# Designing a minibinder for a Helicobacter enhydrae outer membrane beta-barrel protein

Our target is an outer membrane beta-barrel protein from Helicobacter enhydrae.

Target sequence: MNFERMFCVFLPICLLANPMIETKIDDNKNKESQFEPAKVTSKYYASMDISLTYSQFFNHLFHMHSFNGLNFNIDTGWVLGESQNVLVGIALGGSVGTGGINGMYGLFPAIKVAGRVLEGRLIPYAKIGAGLEHLPFLFRNKQMNAYGVFVEGGLFVDIAKGYGMSLAHRYLFGRMQGLPLNVHNSSLMLGFSFYDFDLSW

Starting minibinder: SDEEVEEGIKEFEELIEELKEKGVDVSDLENVEEQIAKLFPEYTPEMVTMLKNMLPLYSSGNPANYSVIAFGMDLFKDKLLELQ

In silico complex, binder last:
């Protein structure tokens, strides 16, 4: 197991808990801003992501396959607080990947908590959820399934009115079905995201 | 399945015999990784570590480890194909 991969998940969580970052950067409020983040006009939000992923599967006995692929995510929930800077929602992620002659598929239902900082320019977030992974493959004799609990941490950077880029790390603490083996899956994701804060519900 | 596990064990045993033919002392678990790396320079360090980790599982004689060894052999063959 690699300690560095676990740290990537925790860093965005620390940003969520540190309001001093927002205070330090706020000294330019008097200027007419050229950046226009998405306006929050609803109690609800939705977001969608598509990301390139790099995933490693491993345990203490074996470094297993690495996979490149795509991750898709949709989440929705509530915008909370007087400043409308706290997001709490439910998410469903899906991944597909390939590595050599092998493939992988994954589903990642989760609870998401996020914070809007710097007037919405940054949205650090964290997820906790369940992961279900299927490795249909080409180990002559076996398909492998894995399941477990995952955590994910990420950061969205708003480029224009809720459209932007995200960088995230997901770590699954898992178990292989049918074998007495744990399996860990560390995934790095870089992609495009959209947050919609103009839902009328 | 039991048949797939038996095939994987047979393949692992064949690999062990190949290691012995090249001069690897597979009973010397402290030094087997160095020996394999020296005598099989085409193997990546990950492949050598897989073999080192499977040897004590096999020598234990515990049938519960055989499915793990068979899975390890599938991984090893997959990485061997990537080198070619």
């Amino acid at each position: 197991m690699n300690f560095e991969r676990m740290f990537c998940v925790f860093l965005p969580i620390c940003l969520l808990a540190n309001p001093m970052i927002e205070t330090k950067i706020d000294d330019n409020k008097n200027k007419e801003s050229q950046f226009e983040p998405a306006k929050v006009t609803s109690k609800y939000y939705a977001s969608m992501d598509i990301s390139l992923t790099y995933s490693q599967f491993f345990n203490h006995l074996f470094h297993m396959h690495s996979f490149n692929g795509l991750n898709f995510n949709i989440d929705t929930g509530w915008v909370l607080g007087e400043s409308q800077n706290v997001l709490v929602g439910i998410a469903l992620g899906g991944s597909v990947g390939t590595g050599g002659i092998n493939g992988m598929y994954g589903l990642f239902p989760a609870i998401k908590v996020a914070g809007r900082v710097l007037e919405g320019r940054l949205i650090p977030y964290a997820k906790i959820g369940a992961g279900l992974e299927h490795l249909p493959f080409l180990f002559r004799n076996k398909q492998m399934n894995a399941y477990g609990v995952f955590v994910e941490g990420g950061l969205f950077v708003d480029i224009a009115k809720g459209y932007g880029m995200s960088l995230a790390h997901r770590y699954l603490f898992g178990r292989m079905q049918g074998l007495p083996l744990n399996v860990h899956n560390s995934s790095l994701m870089l992609g495009f995201s959209f947050y919609d804060f103009d839902l009328s519900w | 399945s039991d048949e797939e596990v038996e095939e994987g064990i047979k393949e692992f045993e064949e690999l062990i015999e190949e290691l012995k033919e090249k001069g690897v002392d597979v009973s010397d678990l402290e030094n087997v990784e160095e020996q394999i790396a020296k005598l099989f320079p085409e193997y990546t360090p990950e492949m050598v570590t897989m073999l080192k980790n499977m040897l004590p599982l096999y020598s234990s004689g515990n049938p519960a480890n055989y499915s793990v060894i068979a899975f390890g052999m599938d991984l090893f063959k997959d990485k061997l194909l990537e080198l070619q």

Every structure and outcome here is a computer prediction, and none has been measured in the lab.

## E4Q+F71W+K77T

The binder with E4Q+F71W+K77T is predicted to underperform the baseline, our starting design. Look at the binder's F71, on helix 4: it nestles among the target's F62, M64, F139, M144, M176, L179 and L181. Tryptophan may be too bulky there, although this candidate also neutralizes E4 and K77, near the target's K142 and R140. With no reliable bound structure, we cannot tell.

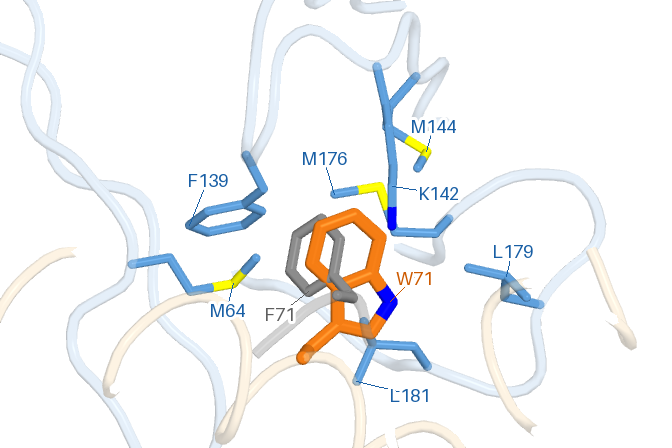
F71W near target M64, F139 and M144, with the old side chain gray, the new one orange and target residues blue. In every panel, a dashed line is a polar contact in that particular model; the text counts only contacts that most of the models share.

## E7L+E46L+F71R

We compute E7L+E46L+F71R against the baseline, and the outcome is negative for binding. The binder's E7 has no lasting contact to lose, while E46 rests against the target's H63. Arginine at 71 brings a charge into greasy surroundings, a plausible cost, but the candidate's placement is uncertain.

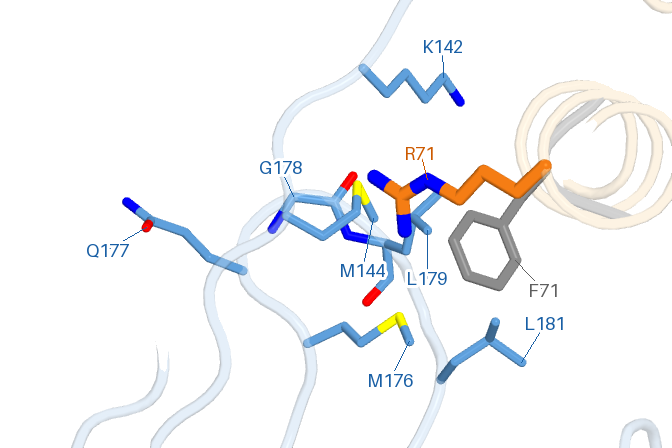
F71R overlaid on the earlier pose, near target M144, M176 and L181.

## S67F+F71L

It seems from the prediction that S67F+F71L binds less strongly than the baseline. On helix 4, the binder gains a ring at 67, where serine only grazes the target's L179 and P180, and loses the well-packed ring at 71. No dependable complex emerges to show why the trade fails.

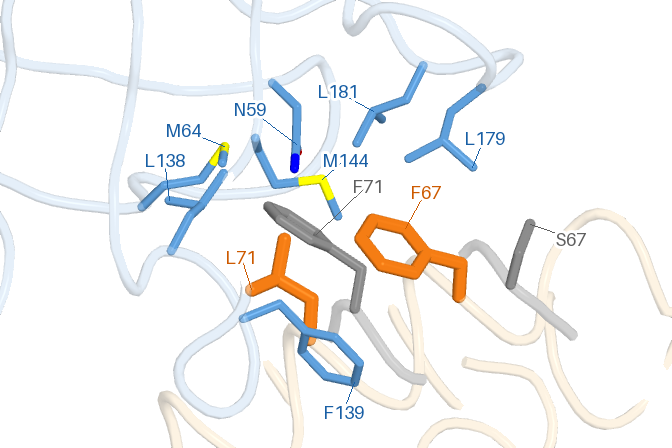
S67F+F71L near target M64, F139, M144 and L181.

## M50I+L75H+K79R

With M50I+L75H+K79R, predicted affinity decreases. The binder's M50 and K79 only brush the target, but L75 lies against its F62 and M64. A more polar histidine may suit those oily neighbors poorly, though again we have no trustworthy structure to check.

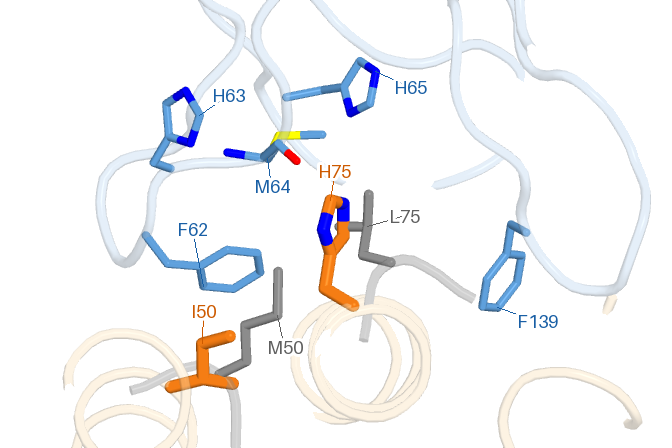
M50I+L75H near target F62, H63 and M64.

## M54I+S67F

For M54I+S67F, we compute tighter binding. On helix 3, the binder's I54 keeps methionine's contact with the target's F62. F67 now reaches the target's F139, M144, L179 and L181, hydrophobic surface that a small serine cannot cover.

The binder shifts, too: its E4 settles against the target's R140, its V68 leaves P180, and its F71 leaves M176 and L179. The new ring is an appealing explanation, but neither change is tested alone. We carry both into the new baseline.

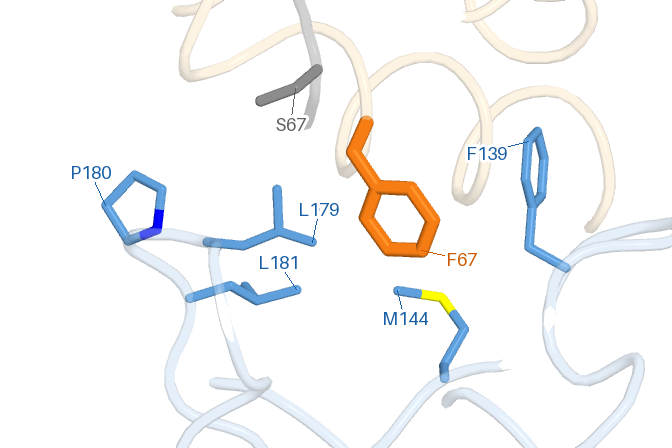
S67F near target F139, M144, L179 and L181.

## A64F+V68I

Between the baseline and A64F+V68I, the better predicted binder is the baseline, by far. The binder's A64 skims the target's P180, and V68 fits against its F62 and L181. Enlarging both may crowd the interface, and the candidate finds no convincing position.

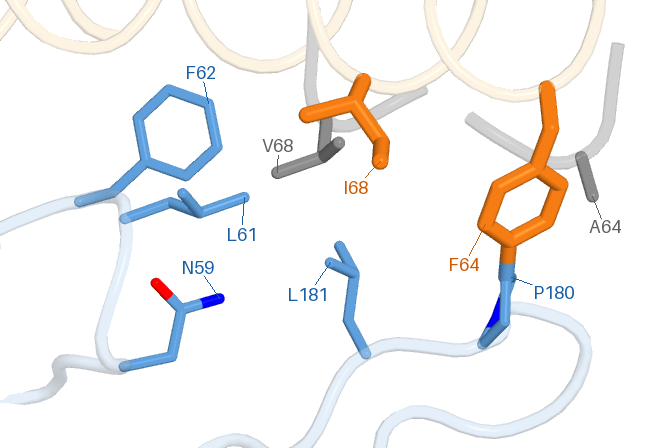
A64F+V68I near target L61, F62, P180 and L181.

## D2E+E4N

The binder with D2E+E4N is predicted to fall far short of the baseline. Near the binder's N-terminus, D2 forms a salt bridge with the target's K142, and E4 hydrogen-bonds with its R140 and N141. Lengthening one acid and removing the other's charge could upset this grip on a basic loop, although the new arrangement is unresolved.

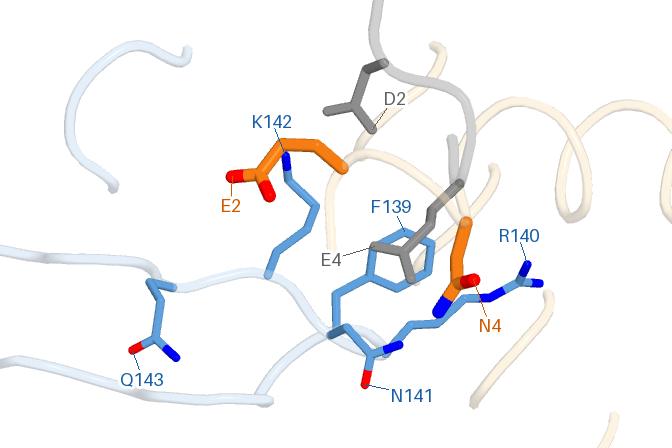
D2E+E4N overlaid on the earlier pose, near target R140, N141 and K142.

## E4D+E11Q+F71I

Computed against the baseline, E4D+E11Q+F71I is negative for binding. The binder's D4 gains salt bridges to the target's R140 and K142 but gives up the hydrogen bonds to N141. Neutral Q11 loses glutamate's bridge to R140. I71 keeps the target's F62 and F139 but drops M64 and L138, and F67 slips off L181. Apparently, the new charge pairs do not repay those losses.

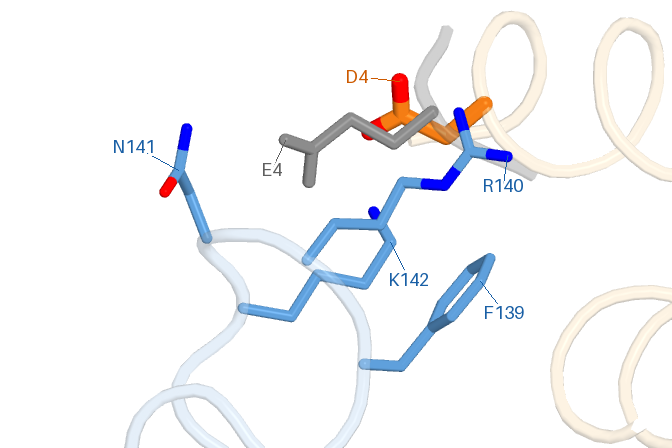
E4D near target F139, R140, N141 and K142.

## I54S+G72E

The I54S+G72E candidate appears, in the model, to bind much less strongly than the baseline. Both binder positions border the target's F62, with I54 pressed against it and G72 just touching. Serine removes hydrophobic bulk and glutamate adds charge, so either could spoil the ring's surroundings. The prediction settles on no clear complex.

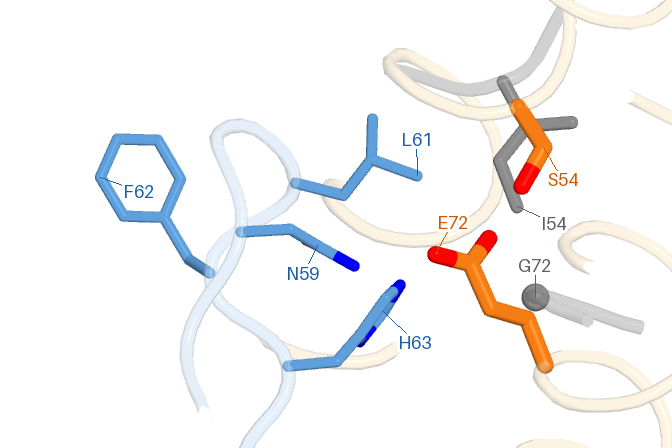
I54S+G72E near target L61, F62 and H63.

## E11T+N53Q

With E11T+N53Q, we expect affinity to drop sharply. Threonine cannot replace the binder's E11 salt bridge to the target's R140. The binder's N53 hydrogen-bonds to the backbone of target L61, and glutamine's extra carbon may misplace the amide. Both are inferences, since the docking is uncertain.

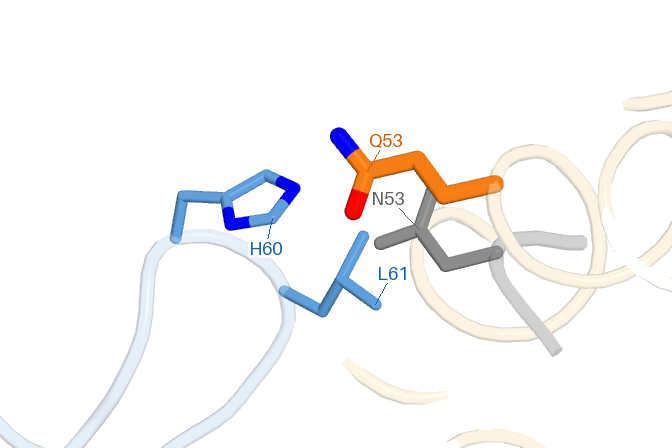
N53Q near target H60 and L61.

## G8Y+N53I+L75I

For G8Y+N53I+L75I, the computation gives much weaker binding. Tyrosine adds bulk where the binder's G8 grazes the target's R140. Isoleucine at 53 cannot make the side-chain hydrogen bond to target L61, while at 75 it reshapes a hydrophobic contact with F62. Without a credible pose, we cannot divide the blame.

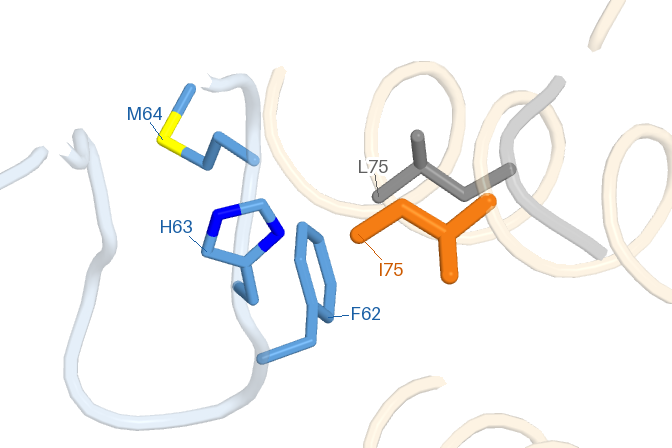
L75I overlaid on the earlier pose, near target F62, H63 and M64.

## E4V+G8S+L75H

Of the baseline and E4V+G8S+L75H, the prediction strongly prefers the baseline. Valine strips the binder's position 4 of its polar side chain beside the target's N141, and serine enlarges G8 near R140. Histidine again replaces the leucine against target F62. Any of these might matter, and the binding geometry stays unclear.

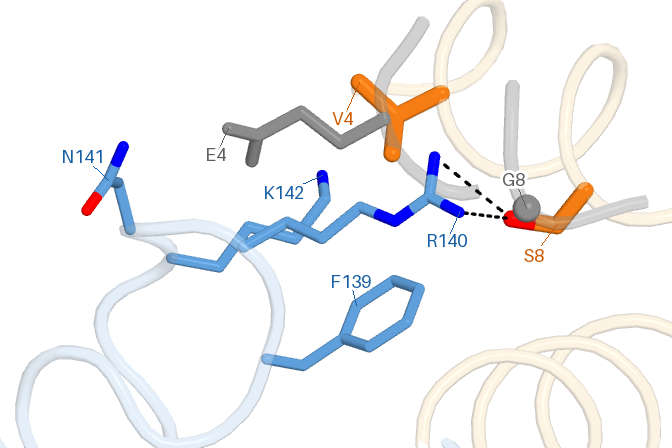
E4V+G8S near target R140, N141 and K142.

## D74Y+K77S

The binder with D74Y+K77S is predicted to bind less well than the baseline. Serine removes the binder's positive K77 from beside the target's positive R140, which ought to help. But Y74, although it lies against the target's F139 and R140, forfeits aspartate's salt bridge to that arginine. The lost charge pair probably matters more.

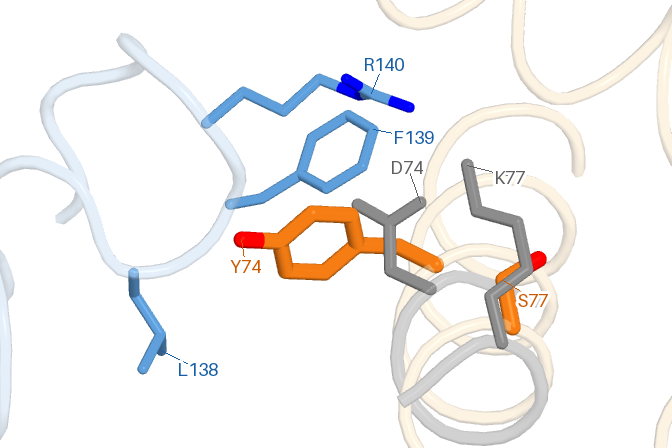
D74Y+K77S near target L138, F139 and R140.

## D2F+G72L+L75H

We compute D2F+G72L+L75H against the baseline, and the result is strongly negative for binding. The binder's F2 cannot form a salt bridge with the target's K142. L72 may crowd the target's F62, while H75 adds polarity beside it. No reliable structure separates these possibilities.

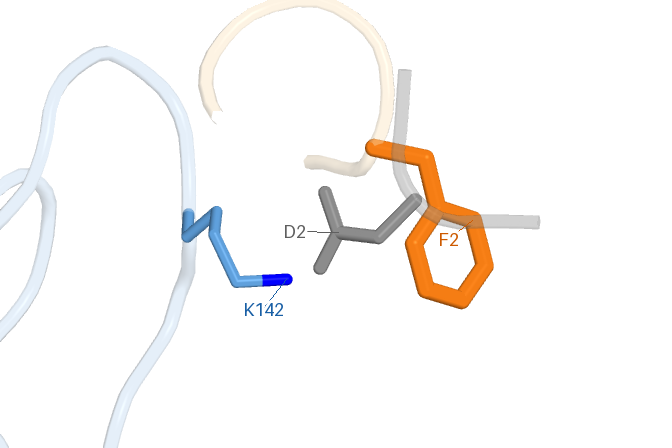
D2F overlaid on the earlier pose, near target K142.

## L57V+F71L+L75I

The model suggests that L57V+F71L+L75I binds much more strongly than the baseline. The binder's V57 still meets the target's L61, and L71 retains F62, M64 and F139 while releasing L138. I75 extends from F62 to M64 and H65, and D74 now also nestles against R140.

Notice that F71L and L75I each appeared in a losing candidate, so their company seems to matter. Together, these aliphatic side chains may fit the surface better. All three enter the baseline.

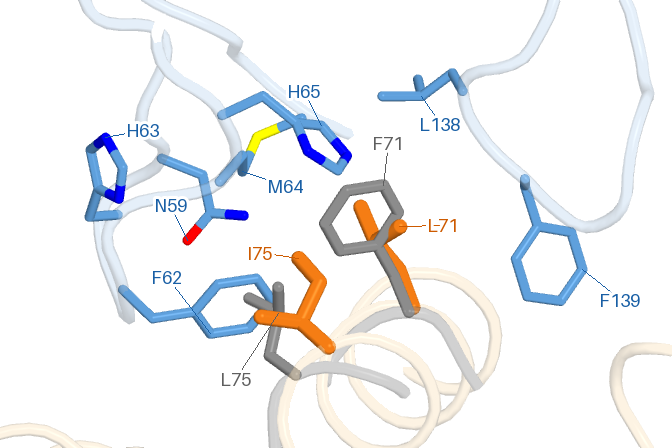
F71L+L75I near target F62, M64, H65 and F139.

## S1G+E82Q

With S1G+E82Q, predicted affinity increases. These positions sit at opposite ends of the binder, and neither holds a stable target contact before or after, so contacts do not explain the gain. We keep both.

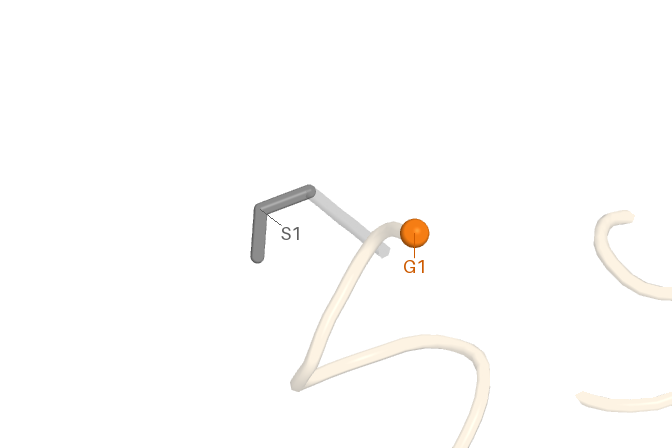
S1G with the old binder overlaid on the new pose and no target residue close enough to draw.

## What the predictions favor

Our best design carries S1G+M54I+L57V+S67F+F71L+L75I+E82Q. It is predicted to bind far better than the start, with a confidently modelled interface.

Its sequence: GDEEVEEGIKEFEELIEELKEKGVDVSDLENVEEQIAKLFPEYTPEMVTMLKNILPVYSSGNPANYFVIALGMDIFKDKLLQLQ

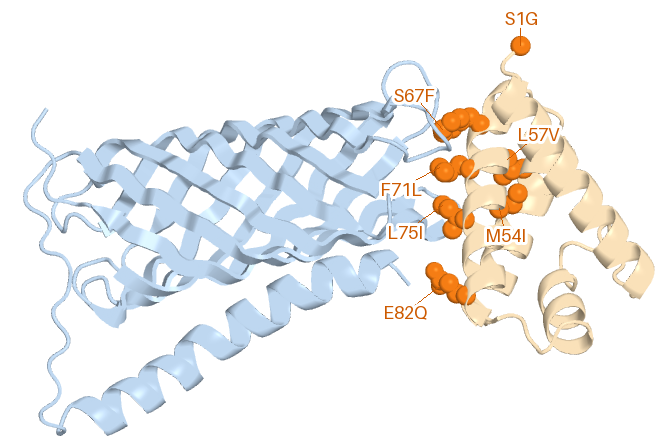
The final complex, with the target pale blue, the binder pale orange and side chains that differ from the start as orange spheres.

So what does this target want? The predictions favor a close hydrophobic fit. The binder's M50, I54, V68, L71 and I75 surround the target's F62, with L71 and I75 also covering M64. An aromatic ring at binder position 67 spans the target's F139, M144, L179 and L181. Beside target L61, they favor a compact V57 and the hydrogen-bonding N53.

They also favor acids facing the basic loop: the binder's D2 and E4 pair with the target's K142, and its E7, E11 and D74 with R140.

The predictions argue against removing those acids, replacing N53, adding bulk at binder positions 8, 64 and 72, or putting polar or charged groups at 54, 71, 72 and 75. Since every candidate combines changes, these warnings apply most firmly to the combinations tried.